Nanobody variants against a bacterial DUF3024 domain-containing protein

Target sequence: MPLPELVRALVEKKVVSFYDRRVPPHIRDKVRLAHKVRGKSVTIFEERAPWRAELTDWTSLSVAQMRYDDKTGKWTLYCADRNGRWHEYPELKPTKNIDELLDEIDKDPTKIFWG

Starting nanobody, numbered sequentially along the chain: EVQLVESGGGLVQAGGSLRLSCAASGFSFGMRSMGWYRQAPGKQRVVVASIYKWGLTEYPDSVKGRFTISRDNAKNTVYLQMNSLKPEDTAVYYCAKTELWGYEVTHWGQGTQVTVSS

Predicted complex (target, then binder):
């Protein structure tokens, strides 16, 4: 089941604003943040432009995933392990406030999102 | 506070090997991006090895195949194994904590001198 349209519009607006905070303008031709929406999940990626002649596509690493629960209206933050599997992030309880998730990702107190 | 302390530098003959260590404090390793940089006299500081999240590594062509970056999370230490050393590898070597694929360095170590004699 997909995200409700208004919820999707809000989370995408906030993720785009988050990108502007994290990536300095002078390197945006080399590094970007991207997201994908699949069902009720929004996944954030950190991507690098091709930097060698043999590379033709951007290289992508998962940063974080936010999952929406339409019964409670809350978002839950997820982090990836080394095998690319998603696990609930234990240091932040589910919340209706998307900014709490993005602030946790940005501050990264456990260093699990940006390494 | 984040601190990075390099060790293992010294004088070595061309063709020899040297292993640098970078002891980190003030943060725990894991998937953290780290790098080794070097600065020869009168030159800009340049990257010679990077390690990114999930163990992805990267090297410039000038050292690829000769240098290996690694880390030991139990010791909170990053290493640089340097083999087949050349006089042009002579430089001060710096450990760095990085972000954004190494395009941003957030913390530098104090540096350790490596001198390769012919």
């Amino acid at each position: 089941m997909p995200l409700p349209e208004l919820v999707r519009a809000l989370v995408e607006k906030k993720v785009v604003s988050f990108y502007d905070r994290r990536v300095p303008p002078h390197i945006r031709d080399k590094v970007r943040l991207a997201h994908k929406v699949r069902g009720k999940s929004v996944t954030i990626f950190e991507e690098r432009a091709p930097w060698r002649a043999e590379l033709t596509d951007w290289t992508s690493l998962s940063v974080a995933q936010m999952r929406y629960d339409d019964k409670t209206g809350k978002w839950t933050l997820y982090c990836a392990d080394r095998n690319g599997r998603w696990h609930e992030y234990p240091e932040l309880k589910p919340t209706k406030n998307i900014d709490e998730l993005l602030d946790e990702i940005d501050k990264d107190p456990t260093k699990i999102f940006w390494g | 506070e984040v601190q990075l302390v390099e060790s293992g530098g010294g004088l070595v003959q061309a063709g020899g090997s040297l292993r640098l260590s970078c002891a980190a404090s003030g943060f725990s390793f894991g998937m953290r991006s780290m790098g080794w940089y070097r600065q020869a006299p009168g030159k800009q500081r340049v990257v010679v090895a990077s390690i990114y999240k999930w163990g992805l590594t990267e090297y410039p062509d000038s050292v690829k195949g000769r240098f290996t970056i690694s880390r030991d999370n139990a010791k909170n230490t990053v290493y640089l194994q340097m083999n087949s050393l050349k006089p042009e590898d002579t430089a001060v070597y710096y450990c760095a904590k990085t972000e954004l694929w190494g395009y941003e360095v957030t913390h530098w170590g104090q540096g350790t001198q490596v001198t390769v004699s012919s």

All structures, and every gain, loss or lack of change in binding, were computational estimates rather than measurements.

1. Grafting the swap Leu100 to Ile onto the starting nanobody, the first parent, loosened its predicted grip on the target. Leu100, in CDR3, had rested against target Ile27 and Val31, and the candidate could not be placed reliably. Ile is similarly hydrophobic but branches nearer the backbone, so shape may have mattered.

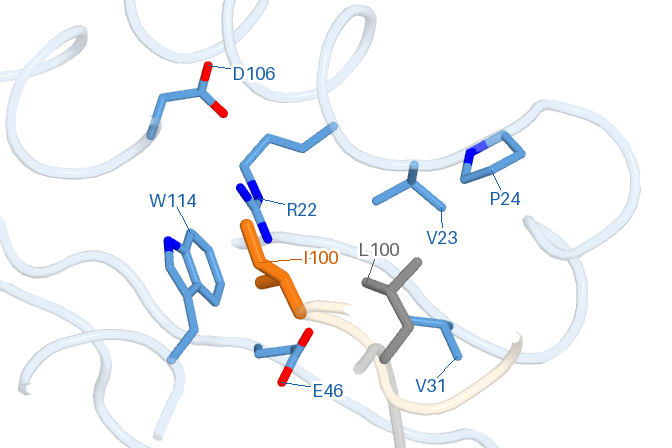
Leu100 to Ile overlaid on the parent's pose near target Val31 and Trp114, with the old side chain gray, the new one orange and target residues blue. Dashes in these pictures mark polar contacts in a single prediction; the text goes by what most predictions agree on, which may be fewer bonds.

2. For predicted binding, Arg32 to Ser in CDR1 was harmful. Arg32 had lain against target Lys111 and Gly115, and no dependable pose emerged without it. This parent may have relied on the reach of the long side chain.

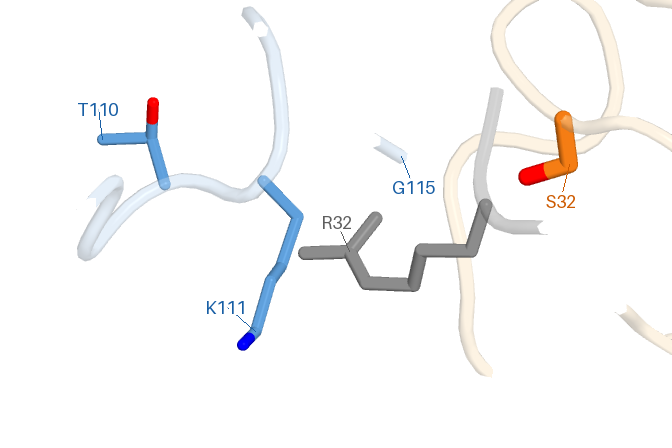
Arg32 to Ser, with target Thr110, Lys111 and Gly115.

3. The candidate with Trp101 to Gly in CDR3 was predicted to bind worse. The indole had contacted target Val31, Glu46, Arg48 and Leu61, all in strands. Gly has no side chain to cover that surface, a likely reason no clear binding mode was found.

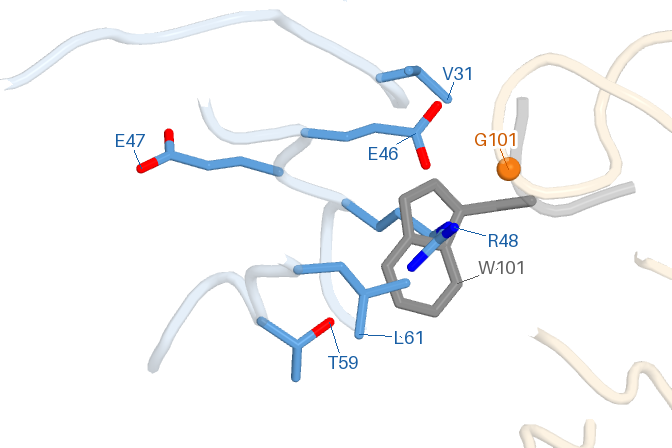
Trp101 to Gly, with target Val31, Glu46, Arg48 and Leu61.

4. With Ser33 changed to His in CDR1, the nanobody was expected to bind less well. Ser33 had only grazed target Trp114 and Gly115. There may have been too little room for a ring, though the candidate's pose was too uncertain to tell.

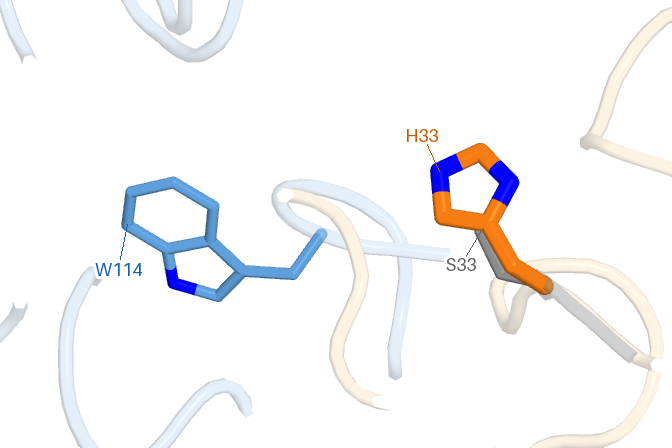
Ser33 to His, overlaid on the parent's pose near target Trp114.

5. Under Arg32 to Asn, the modelled interface became weaker. As with Ser, a shorter, neutral side chain replaced the one touching target Lys111 and Gly115, and no trustworthy pose resulted.

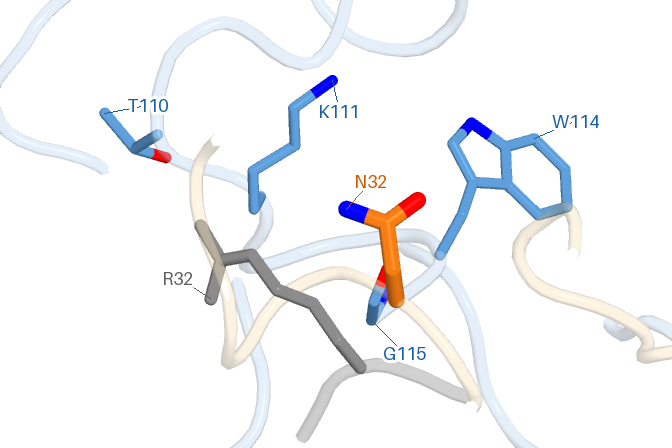
Arg32 to Asn, overlaid on the parent's pose near target Lys111 and Gly115.

6. Introducing Tyr103 to Arg into CDR3 weakened the parent's predicted hold. Tyr103 had nestled against target Ile27, Lys30, Val31 and Arg48, also hydrogen bonding to Arg48. The candidate's placement was uncertain, but losing the ring and adding positive charge near basic residues were both plausible costs.

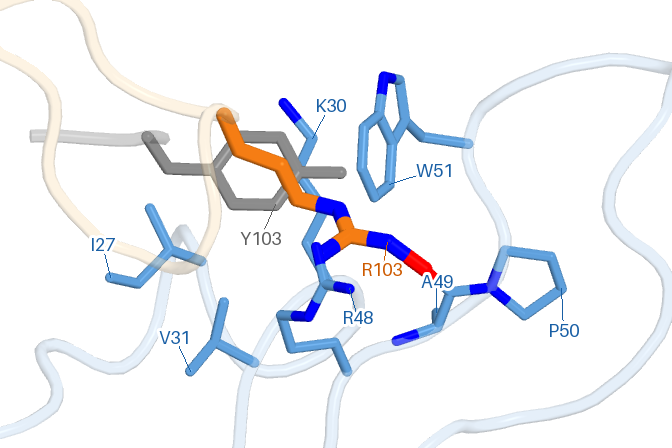
Tyr103 to Arg, with target Ile27, Lys30, Val31 and Arg48.

7. For computed binding, Leu100 to Tyr was beneficial. Tyr kept the contacts with target Ile27 and Val31, reached Pro24 and hydrogen bonded to the backbone of Arg22. A ring with a polar tip apparently suited this hydrophobic patch and its polar edge better than Leu or Ile. The candidate became the parent.

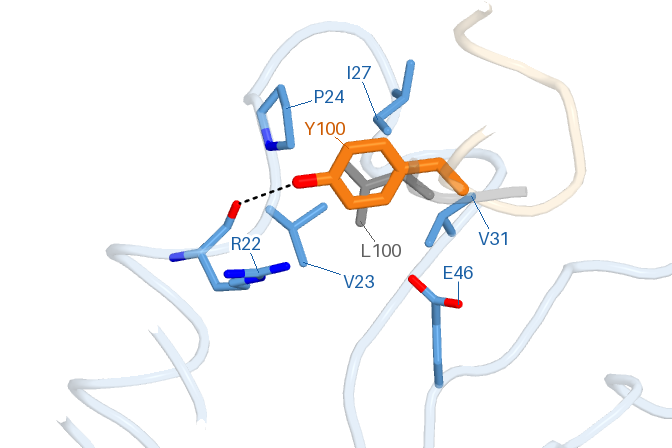
Leu100 to Tyr, with target Arg22, Pro24, Ile27 and Val31.

8. The Trp101 to Lys candidate was predicted to bind far worse. In this parent, Trp101 had spanned target Val31, Glu46, Glu47, Arg48, Thr59 and Leu61. Lys gave no reliable pose despite the nearby glutamates, suggesting that charge could not replace a broad ring.

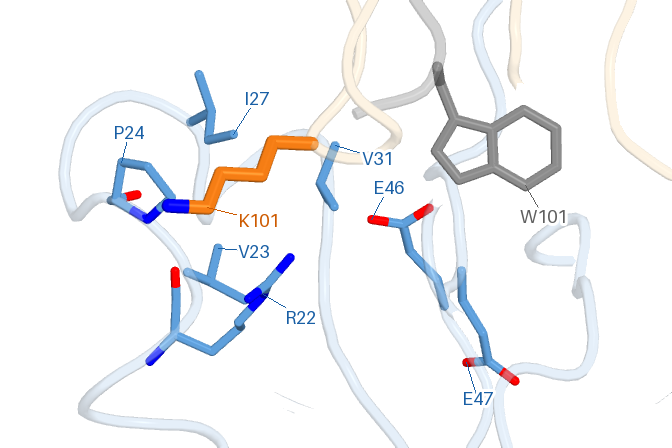
Trp101 to Lys, overlaid on the parent's pose near target Val31, Glu46 and Glu47.

9. With Trp101 changed to Glu, the nanobody was expected to bind much worse. Its position on the target was again unresolved. Since Gly and both charges fared poorly, the common cause was probably the loss of the indole from the target's strands.

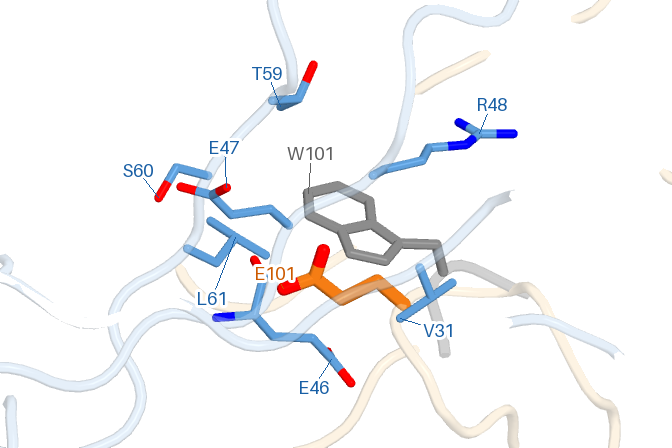
Trp101 to Glu, overlaid on the parent's pose near target Glu46, Arg48 and Leu61.

10. Under Arg32 to Ser, the modelled interface became stronger. Arg32 had touched target Gly115 and hydrogen bonded to its backbone, whereas Ser only brushed Gly115 and Lys111. Binder Met31 replaced Ser28 against target Lys111, and binder Trp101 gained a hydrogen bond to target Glu46. However, binder Lys53 lost its contacts with target Leu61 and Ser62, and binder Lys97 approached the like-charged target Lys111, so the contacts gave no simple explanation. The parent differed from that of candidate 2 only by Tyr100, which may have made Arg32 dispensable. Ser32 was carried forward.

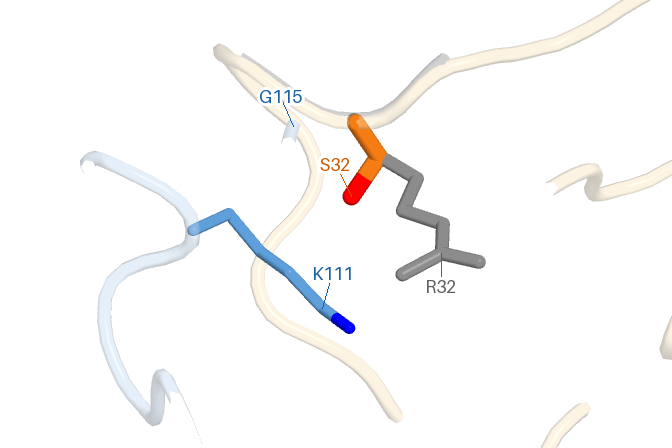
Arg32 to Ser near target Lys111 and Gly115, with the parent overlaid on the candidate's pose.

11. Grafting Glu104 to Leu onto the parent's CDR3 tightened its predicted grip. A hydrogen bond to target His26 gave way to packing against Pro24, whose nonpolar ring likely suited Leu. Binder Glu99 also gained a salt bridge, and Tyr100 a hydrogen bond, to target Arg22, while binder Lys53 bonded to the backbone of target Ile112. Binder Tyr100 and Glu58 lost their packing against target Pro24 and Trp51, respectively. The swap was kept.

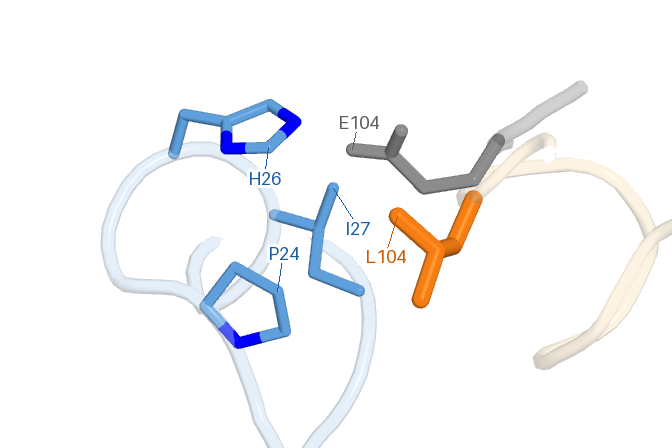
Glu104 to Leu, with target Pro24, His26 and Ile27.

12. For predicted binding, Tyr52 to Gln in CDR2 was detrimental. Tyr52 had only skimmed target Arg48, and Gln made no persistent contact. So small a change in contacts did not explain the loss.

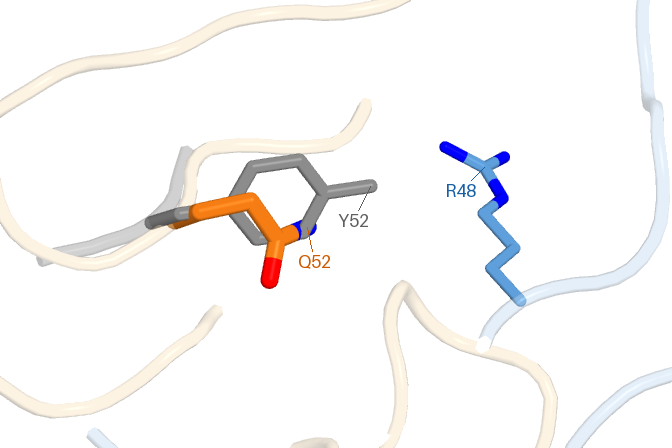
Tyr52 to Gln, with target Arg48.

13. The Tyr103 to Gly candidate was computed to bind far more weakly. No convincing pose remained without the side chain that had met target Ile27, Lys30, Val31 and Arg48. Together with the Arg swap, this pointed to a need for the Tyr ring, its hydrogen bond, or both.

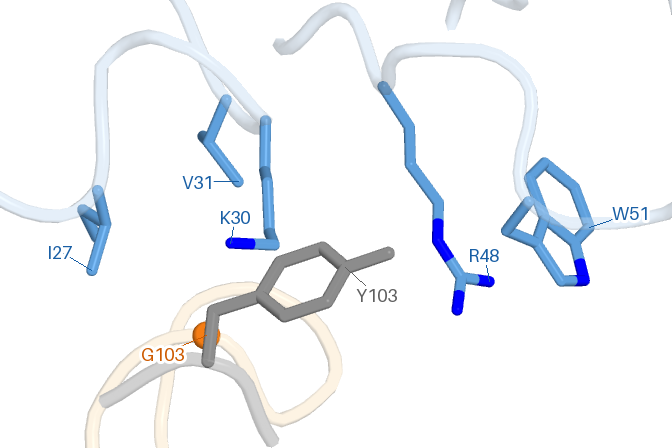
Tyr103 to Gly, overlaid on the parent's pose near target Ile27, Lys30, Val31 and Arg48.

14. With Tyr100 changed to Trp, the nanobody was expected to bind worse. The larger ring retained packing against target Arg22, Ile27, Val31, Glu46 and Trp114 and added Val23, Pro24 and Leu33, but lost the hydrogen bonds to Arg22. Binder Glu99 also lost its salt bridge to that residue, and binder Lys53 its bond to target Ile112. Wider packing apparently did not repay these polar losses.

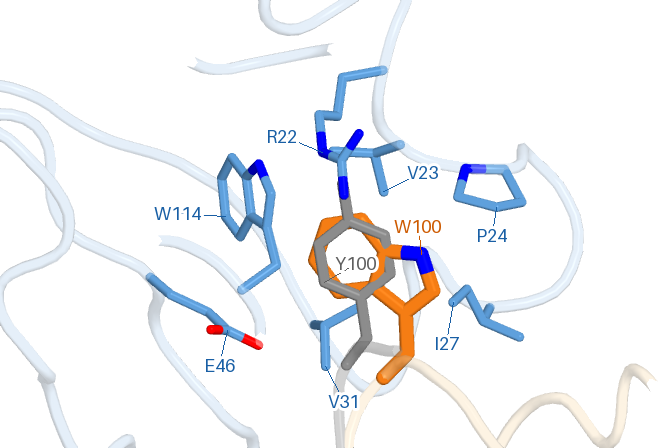
Tyr100 to Trp, with target Arg22, Val23, Pro24, Ile27 and Trp114.

15. Under Tyr100 to Pro, the modelled interface became much weaker. Pro lacks the reach and hydroxyl with which Tyr had engaged the patch around target Arg22, and it may also have distorted CDR3. The candidate could not be positioned with confidence.

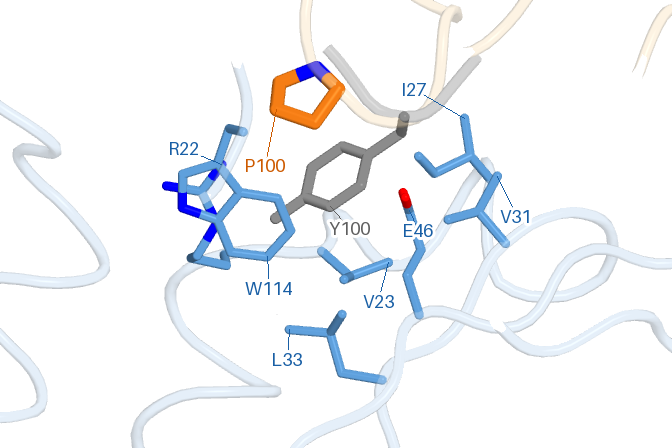
Tyr100 to Pro, with target Arg22, Ile27, Val31 and Trp114.

16. Adding Thr98 to Ser in CDR3 left the parent's predicted grip about the same. Both residues made only glancing contact with target Gly115, so the lost methyl group probably contributed little. The parent kept Thr98.

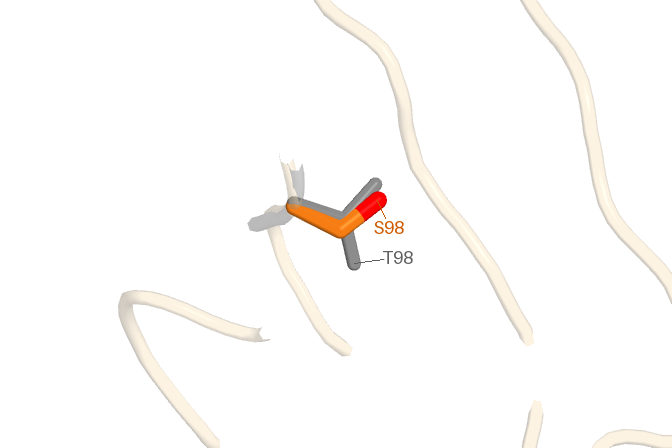
Thr98 to Ser, with no target residue close enough to be drawn.

17. For computed binding, Lys97 to Asp in CDR3 was beneficial. Lys97 had sat near target Lys111, and Asp turned that likely repulsion into a salt bridge. Binder Phe27, Met31 and Ser33 gained packing against target Lys111, Ile112 and Gly115, respectively, although binder Lys53 lost a hydrogen bond to the backbone of target Phe113. This candidate became the parent.

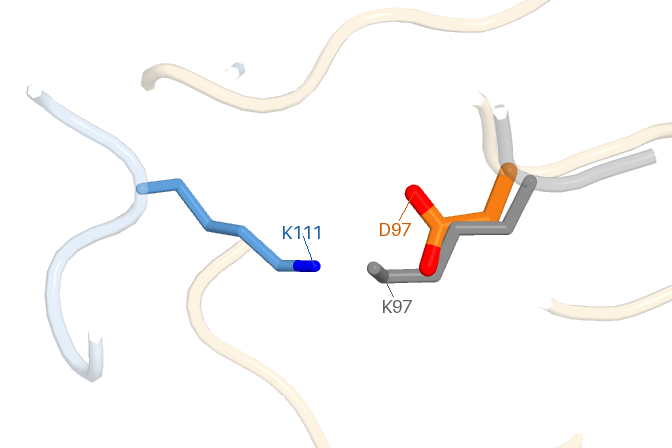
Lys97 to Asp, with target Lys111.

18. The candidate with Phe27 to Glu in CDR1 was predicted to bind far worse. Phe27 had leaned on target Lys111, which Glu scarcely reached despite its opposite charge. Binder Ser33 and Glu99 also lost their packing against target Gly115 and Trp114, respectively. The ring may have both covered the lysine's hydrocarbon stem and supported the binder's loops.

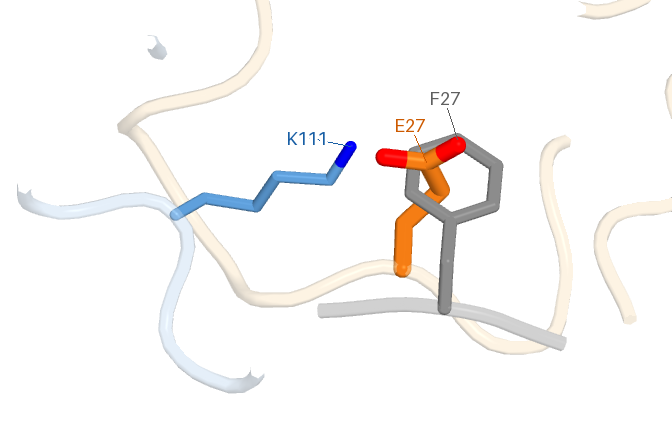
Phe27 to Glu, with target Lys111.

The best design was candidate 17, which combined Arg32 to Ser, Lys97 to Asp, Leu100 to Tyr and Glu104 to Leu. It was predicted to bind far better than the start, with a confidently modelled interface.

Final sequence: EVQLVESGGGLVQAGGSLRLSCAASGFSFGMSSMGWYRQAPGKQRVVVASIYKWGLTEYPDSVKGRFTISRDNAKNTVYLQMNSLKPEDTAVYYCADTEYWGYLVTHWGQGTQVTVSS

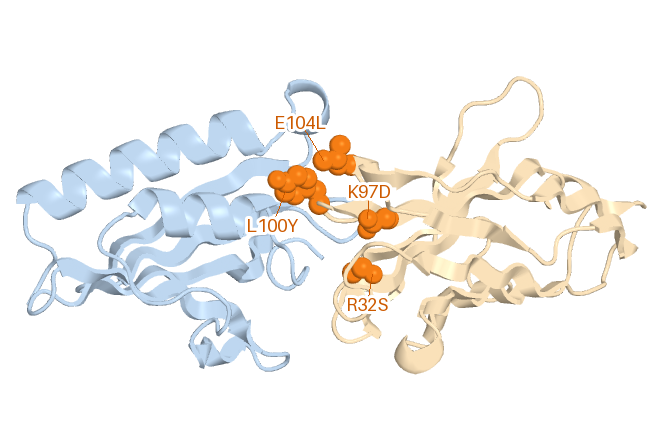
The final complex, with the target pale blue, the binder pale orange and side chains that differ from the start as orange spheres.

Against this target, the predictions favored an aromatic core in CDR3. Binder position 100 did best with Tyr, which covered target Ile27, Val31 and Trp114 while hydrogen bonding to Arg22. Position 101 favored the broad ring of Trp against target Arg48 and Leu61, and position 103 favored Tyr among target Ile27, Lys30, Val31 and Arg48. At position 104, nonpolar Leu against target Pro24 was preferred to Glu.

Around target Lys111, the predictions favored an acid at binder position 97 and Phe at 27. The final model also paired binder Glu99 and Glu58 with target Arg22 and Arg48, respectively, and set binder Trp54 against target Asp81, Arg82 and Ile112, though no swap tested these positions.

The predictions argued against Gly or charged replacements at binder positions 101 and 103, Ile, Trp or Pro at 100, Glu at 27, His at 33 and Gln at 52. Ser32 was favored only once Tyr100 was present, so a swap's predicted value could depend on the parent that received it.